The target was a DUF1541 domain-containing protein from Lactobacillaceae. Its binding site lay mostly on beta strands, where aromatic side chains sit among polar and charged ones, and the binder was a helical minibinder of 81 residues. All structures and binding effects described here were computed, not measured.

Target sequence: MIRKEIFGMDMKMNANQNEQVPLDGLEPAVDPCYEKGDQVTLLVDHVMAHMIMKMKGAPATIVAGYHTRAYAVDFYTTNDHTFVKDHKWIIQREIKGETDDSPALANGTEITMEAAHMPGMKGAKATIVDSADENIYIVDVPPYQGQQAMMNHRWFLQSEMQTREATEETGD

Starting binder: QLFNLDLSDFKTVDEYIEKVEAYYKKAKKELKKEKSSDSKKALEKIENDLYKNAYEYYIQGTLDYKEYKKLVDVIDKEAAQ

Structure prediction before any mutation:
Amino acid sequence: MIRKEIFGMDMKMNANQNEQVPLDGLEPAVDPCYEKGDQVTLLVDHVMAHMIMKMKGAPATIVAGYHTRAYAVDFYTTNDHTFVKDHKWIIQREIKGETDDSPALANGTEITMEAAHMPGMKGAKATIVDSADENIYIVDVPPYQGQQAMMNHRWFLQSEMQTREATEETGD
Amino acid sequence: QLFNLDLSDFKTVDEYIEKVEAYYKKAKKELKKEKSSDSKKALEKIENDLYKNAYEYYIQGTLDYKEYKKLVDVIDKEAAQ
């Protein structure tokens, strides 16, 4: 695994944010477990180009929560032809030609992504390999185990997090 | 490139998948005994090449989605052990 380039935080985040699909009008989380500002522990790692992002066990802060269908995808990046396997997650509106109300896409469906979570993702063709229909969140993740902070990171499912208990105060 | 099994050398996709699994198990067993940064990188490259080759067969139409998924699941199962 190569960690020379840390996605988002050590790079120009504004370029990725400028390409991100707008979230205006997206359905808010339904009966959410978490609200903006809540502290959670991430329970899983996710895959990004060139690396597994080691986030299991990391603390995170909830930025926003929504309810929409999400998909895991296999694809080649358009910029350097890197194969990305099982990237979790993109949401329905982040797929070209889809709206929030579009029917669920089956595994094996070929799509073109509007999602811009990493370089070379937007406009890439991808294969749907999994899906989820639960509340999904944007999170802020502070630096963790050698990884830089990840701000406004899309996406973690509600099931991929748990409430972080109040930390022991170390008023020493 | 390190993985030199060609799907065309097999009569069935299932036979190919079994050979991929056997190859990966053997490579994993041998490289994990060394517990070095070089052997860890070599194993990661083998894993990445196996996934990449599977997807190449899929986008070329040599595997359909069901066959692609079966091959990936075998690789995933072994990677998790």

The binder met the site with its second and third helices. Helix 2 lay mainly against target F75, Y76 and F83, while helix 3 ran from target N107 and G108 toward D74 and K85. Each step applied mutations to the best design so far, called the template.

Step 1 was E56->N/V72->Y/D76->F. On helix 2, E56 had hydrogen-bonded to target Y76 and rested against it. On helix 3, V72 had grazed target K85, with which binder D76 formed a salt bridge. Predicted affinity decreased sharply, and no reliable binding arrangement emerged. Trading a charge pair for bulky rings may have hurt, though the mutations were not tested separately.

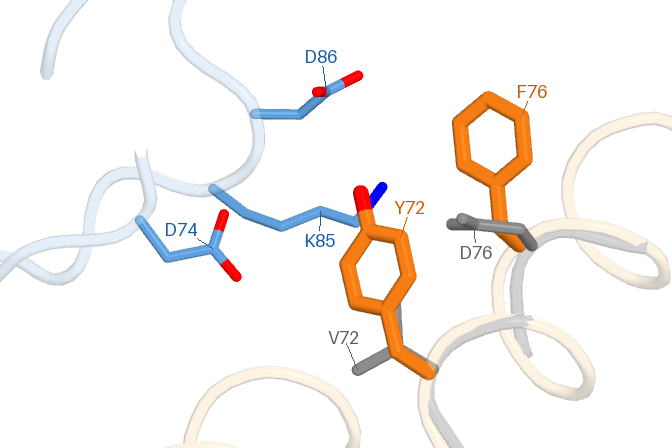
V72->Y and D76->F near target D74, K85 and D86, with old side chains in gray, new ones in orange and target residues in blue. In every panel, a dashed line is a polar contact in that particular model; only those that persist from model to model count as bonds in the text.

Step 2, I59->M/Y68->R, replaced a helix 2 isoleucine that leaned on target Y76 and a helix 3 tyrosine that hydrogen-bonded to target D74. The calculation strongly disfavored the pair and could not place the binder with confidence. Arginine can pair with aspartate in principle, but its flexible chain may have been a poor substitute for a rigid ring.

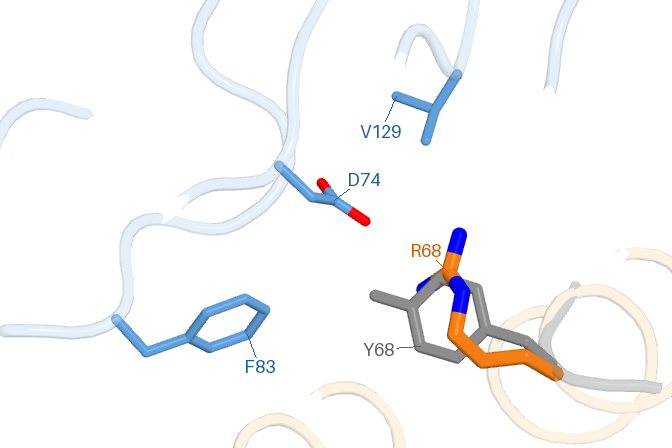
Y68->R beside target D74, F83 and V129.

In step 3, E44->I/E56->S/Y65->T changed E44, a helix 2 residue with no lasting target contact, along with the glutamate bonded to target Y76 and the helix 3 ring covering target N107, G108 and T127. Predicted affinity was much lower. The binder's position became uncertain, perhaps because serine and threonine were too short to reach the old partners.

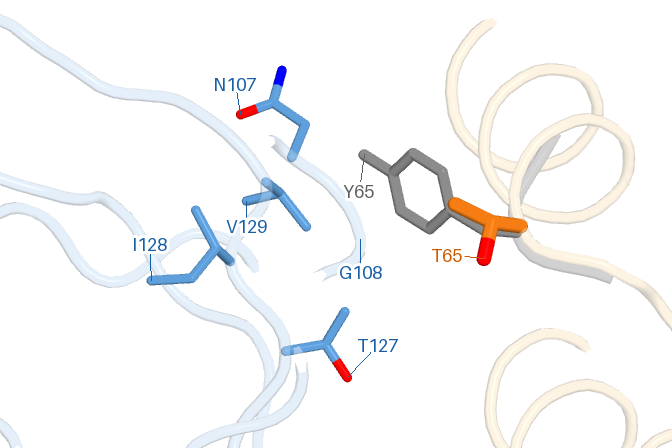
Y65->T with target N107, G108 and T127 to V129.

Step 4 tried E44->K/Y51->K/Y65->F. Besides revisiting positions 44 and 65, it replaced a helix 2 tyrosine that lay against target F83 and K85. The predicted effect was strongly negative, with no dependable complex to inspect. One plausible cause was the lysine at 51, which would remove a ring and bring positive charge toward target K85.

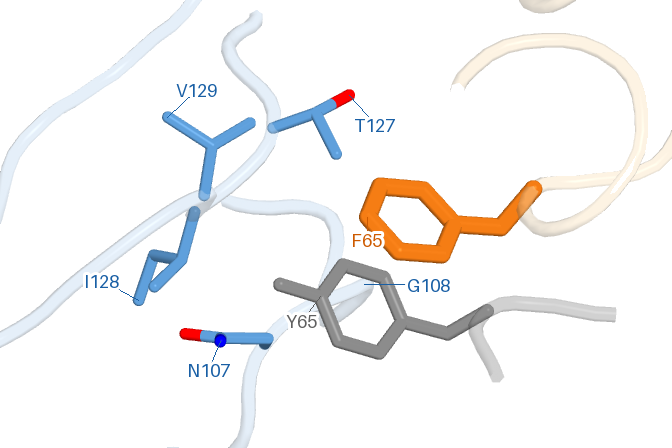
Y65->F alongside target N107, G108 and T127 to V129.

Step 5 made the single mutation E56->D, shortening the acid that hydrogen-bonded to target Y76. Predicted affinity increased, and this design became the template. Aspartate kept both the bond and the packing, while binder Y55 settled against target T127 and binder I59 eased away from Y76. The shorter side chain may have held the same bond with less flexibility, letting the helix seat better.

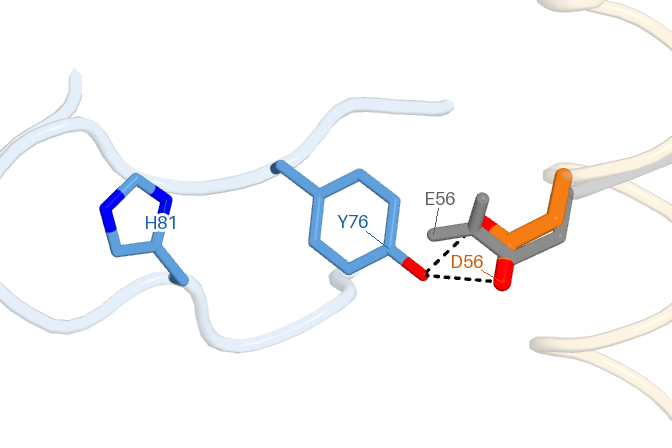
E56->D next to target Y76 and H81.

Step 6 combined D64->S/Y65->F. D64 sat in a binder loop without a regular target partner, and Y65 covered target N107, G108 and T127. The combination was expected to reduce affinity greatly. No trustworthy placement was found, leaving the cause unclear, although an aspartate just ahead of a helix can help stabilize it without touching the target.

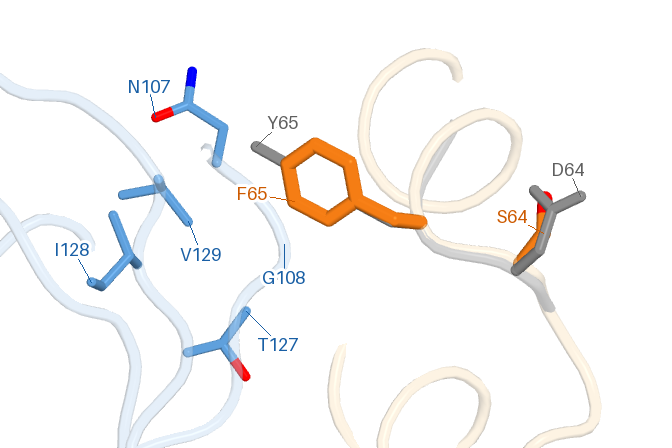
D64->S and Y65->F, shown with target N107, G108 and T127 to V129.

Step 7, Y51->M, put a flexible hydrophobic chain in place of the ring lying on target F83 and K85. Predicted affinity fell steeply. Methionine still reached both residues, but the binder shifted and its Y58 lost a hydrogen bond to target E110. The flat ring probably helped set the angle of the whole helix.

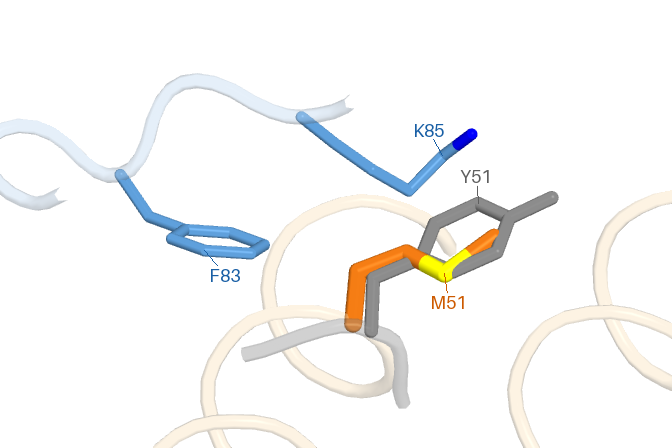
Y51->M against target F83 and K85.

In step 8, I59->V trimmed a side chain that by now only brushed target Y76. The predicted effect was negative. Valine made no persistent contact with the target, suggesting that even the marginal reach of isoleucine had been useful.

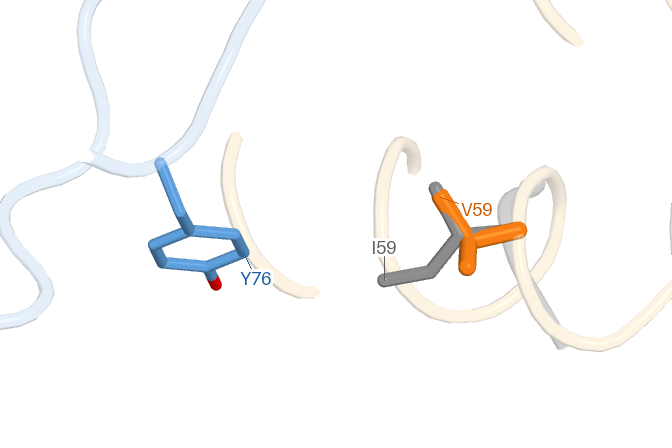
I59->V near target Y76.

Step 9 was I59->K/Y65->F, altering that same isoleucine and the ring over target N107, G108 and T127. The calculation favored it, and both mutations entered the template. K59 formed a salt bridge with target E110, and F65 kept the old contacts while extending to target V129. These gains apparently outweighed the loss of binder D56's packing on target Y76 and binder Y58's hydrogen bond to the target G108 backbone. Y65->F had also appeared in disfavored combinations, so its own contribution remained unresolved.

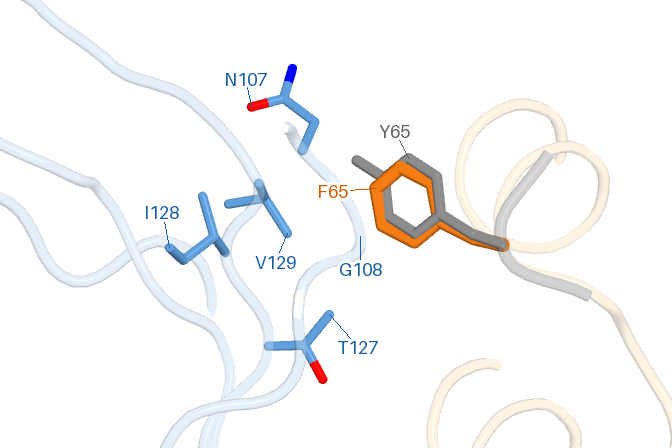
Y65->F among target N107, G108, T127, I128 and V129.

Step 10 introduced K52->M/Y58->I/F65->Y. On helix 2, K52 had rested on target Y76 and F83, and Y58 had touched target T127 while bonding to E110. F65 had covered its patch out to target V129. Predicted affinity was far lower. The binder moved, bringing M52 onto target P143 and leaving I58 and Y65 without stable partners. Its Y55 also let go of target T127, and the K59 salt bridge broke. Since earlier templates accommodated Y65, the mutations at 52 and 58 were the likelier causes.

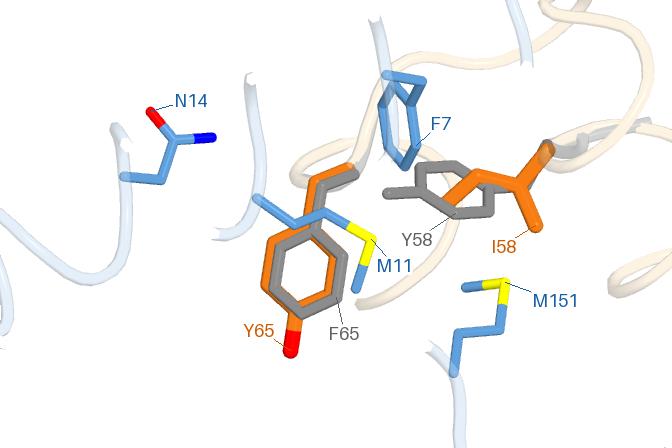
F65->Y and Y58->I, with the old binder overlaid on the new pose near target F7, M11, N14 and M151.

Step 11, Y55->V/F65->W/Y68->N, enlarged the ring at 65 and replaced the tyrosine at 68 that bonded to target D74. It also changed Y55, which nestled among target D74, F75, Y76, F83 and T127, hydrogen-bonding to T127 and the D74 backbone. The predicted effect was heavily negative, and the binding mode was unresolved. Valine could neither fill that space nor offer a hydroxyl, though the other mutations may have contributed.

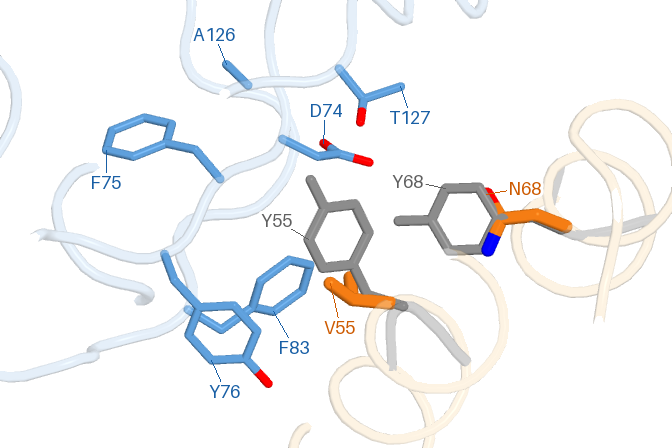
Y55->V and Y68->N with target D74 to Y76, F83, A126 and T127.

Step 12 brought K52->E/Y58->F/K69->R. K52 had lain on target Y76 and F83, Y58 had engaged target E110 and T127, and K69 on helix 3 had just skimmed target V129. Predicted affinity was higher, and all three were carried forward. R69 formed salt bridges with target D74 and D86 and lay along V129. E52 and F58 preserved their predecessors' packing, although the hydrogen bond to E110 was gone. Binder D56 regained its packing on target Y76, while binder D76 came near the like-charged target D86. Arginine's broad, positive tip suited that acidic patch and was a plausible source of the gain, but it was never tested alone.

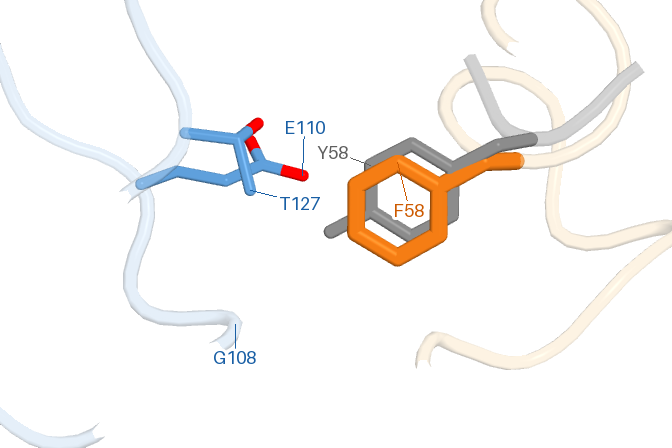
Y58->F beside target G108, E110 and T127.

Step 13 tested Y55->K by itself, replacing the ring that sat among the target's aromatics and bonded to D74 and T127. Predicted affinity decreased drastically, and the binder had no well-defined position. Together with step 11, this suggested that the spot needed tyrosine's broad surface, its hydroxyl, or both.

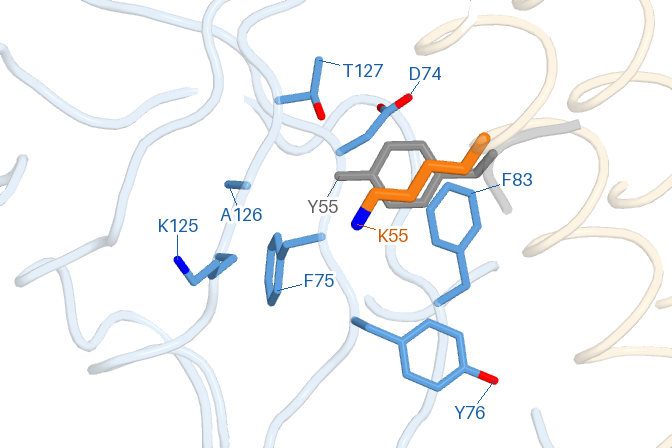
Y55->K amid target D74 to Y76, F83 and K125 to T127.

In step 14, K59->Y/F65->L/R69->A replaced the lysine paired with target E110, the ring over target N107 and its neighbors, and the arginine paired with target D74 and D86. The variant was strongly disfavored by the calculation, which gave no credible complex. Leaving the target's acids without positive partners was a likely cost, possibly compounded by losing the ring.

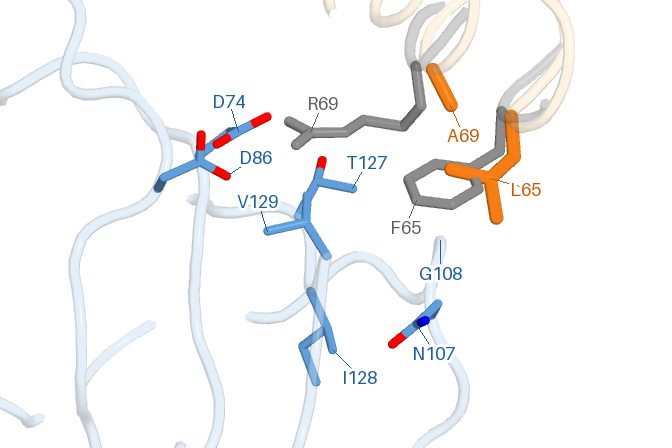
F65->L and R69->A near target D74, D86, N107, G108 and T127 to V129.

Step 15, S8->Q, changed a binder loop residue away from the interface. Predicted affinity was essentially unchanged, and the template kept serine. Glutamine did not engage the target either, which probably explained the neutral result.

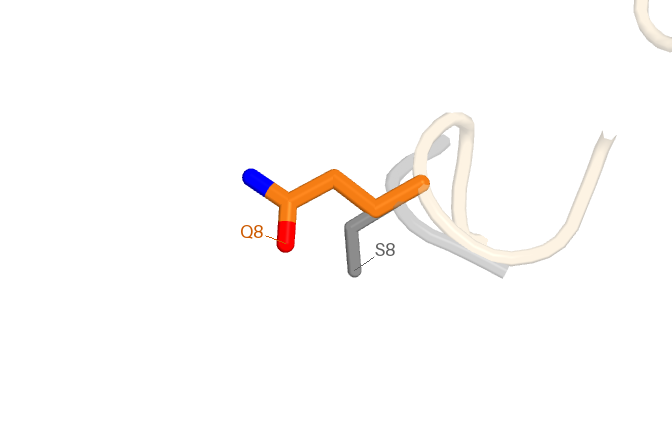
S8->Q, with no target residue close enough to draw.

The best design came from step 12 and carried K52->E/E56->D/Y58->F/I59->K/Y65->F/K69->R. Its predicted affinity was far higher than that of the starting binder, and its interface was modelled with confidence.

Final binder: QLFNLDLSDFKTVDEYIEKVEAYYKKAKKELKKEKSSDSKKALEKIENDLYENAYDYFKQGTLDFKEYRKLVDVIDKEAAQ

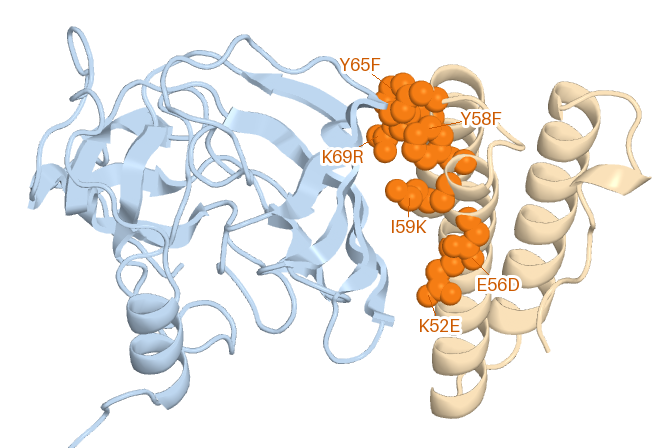
The final complex, with the target in pale blue, the binder in pale orange and side chains that differ from the start as orange spheres.

For this target, the predictions favored an aromatic binder face edged with polar partners. At its center was tyrosine at 55, packed among target F75, Y76 and F83 and hydrogen-bonded to D74 and T127. Around it, the preferred design had tyrosine at 51 on target F83 and K85, and rings at 58 and 65 around target T127, where phenylalanine sufficed. Aspartate at 56 was favored over glutamate as the partner for target Y76.

At the edges, the favored combinations placed lysine at 59 opposite target E110 and arginine at 69 opposite target D74 and D86. They also kept binder Y68 bonded to target D74, and binder V72 and D76 against target K85, although the evidence for all these came only from grouped mutations. The predictions argued against giving up the rings at 51 or 55, shortening 59 to valine, or combining mutations that strip away the other rings or the salt bridges.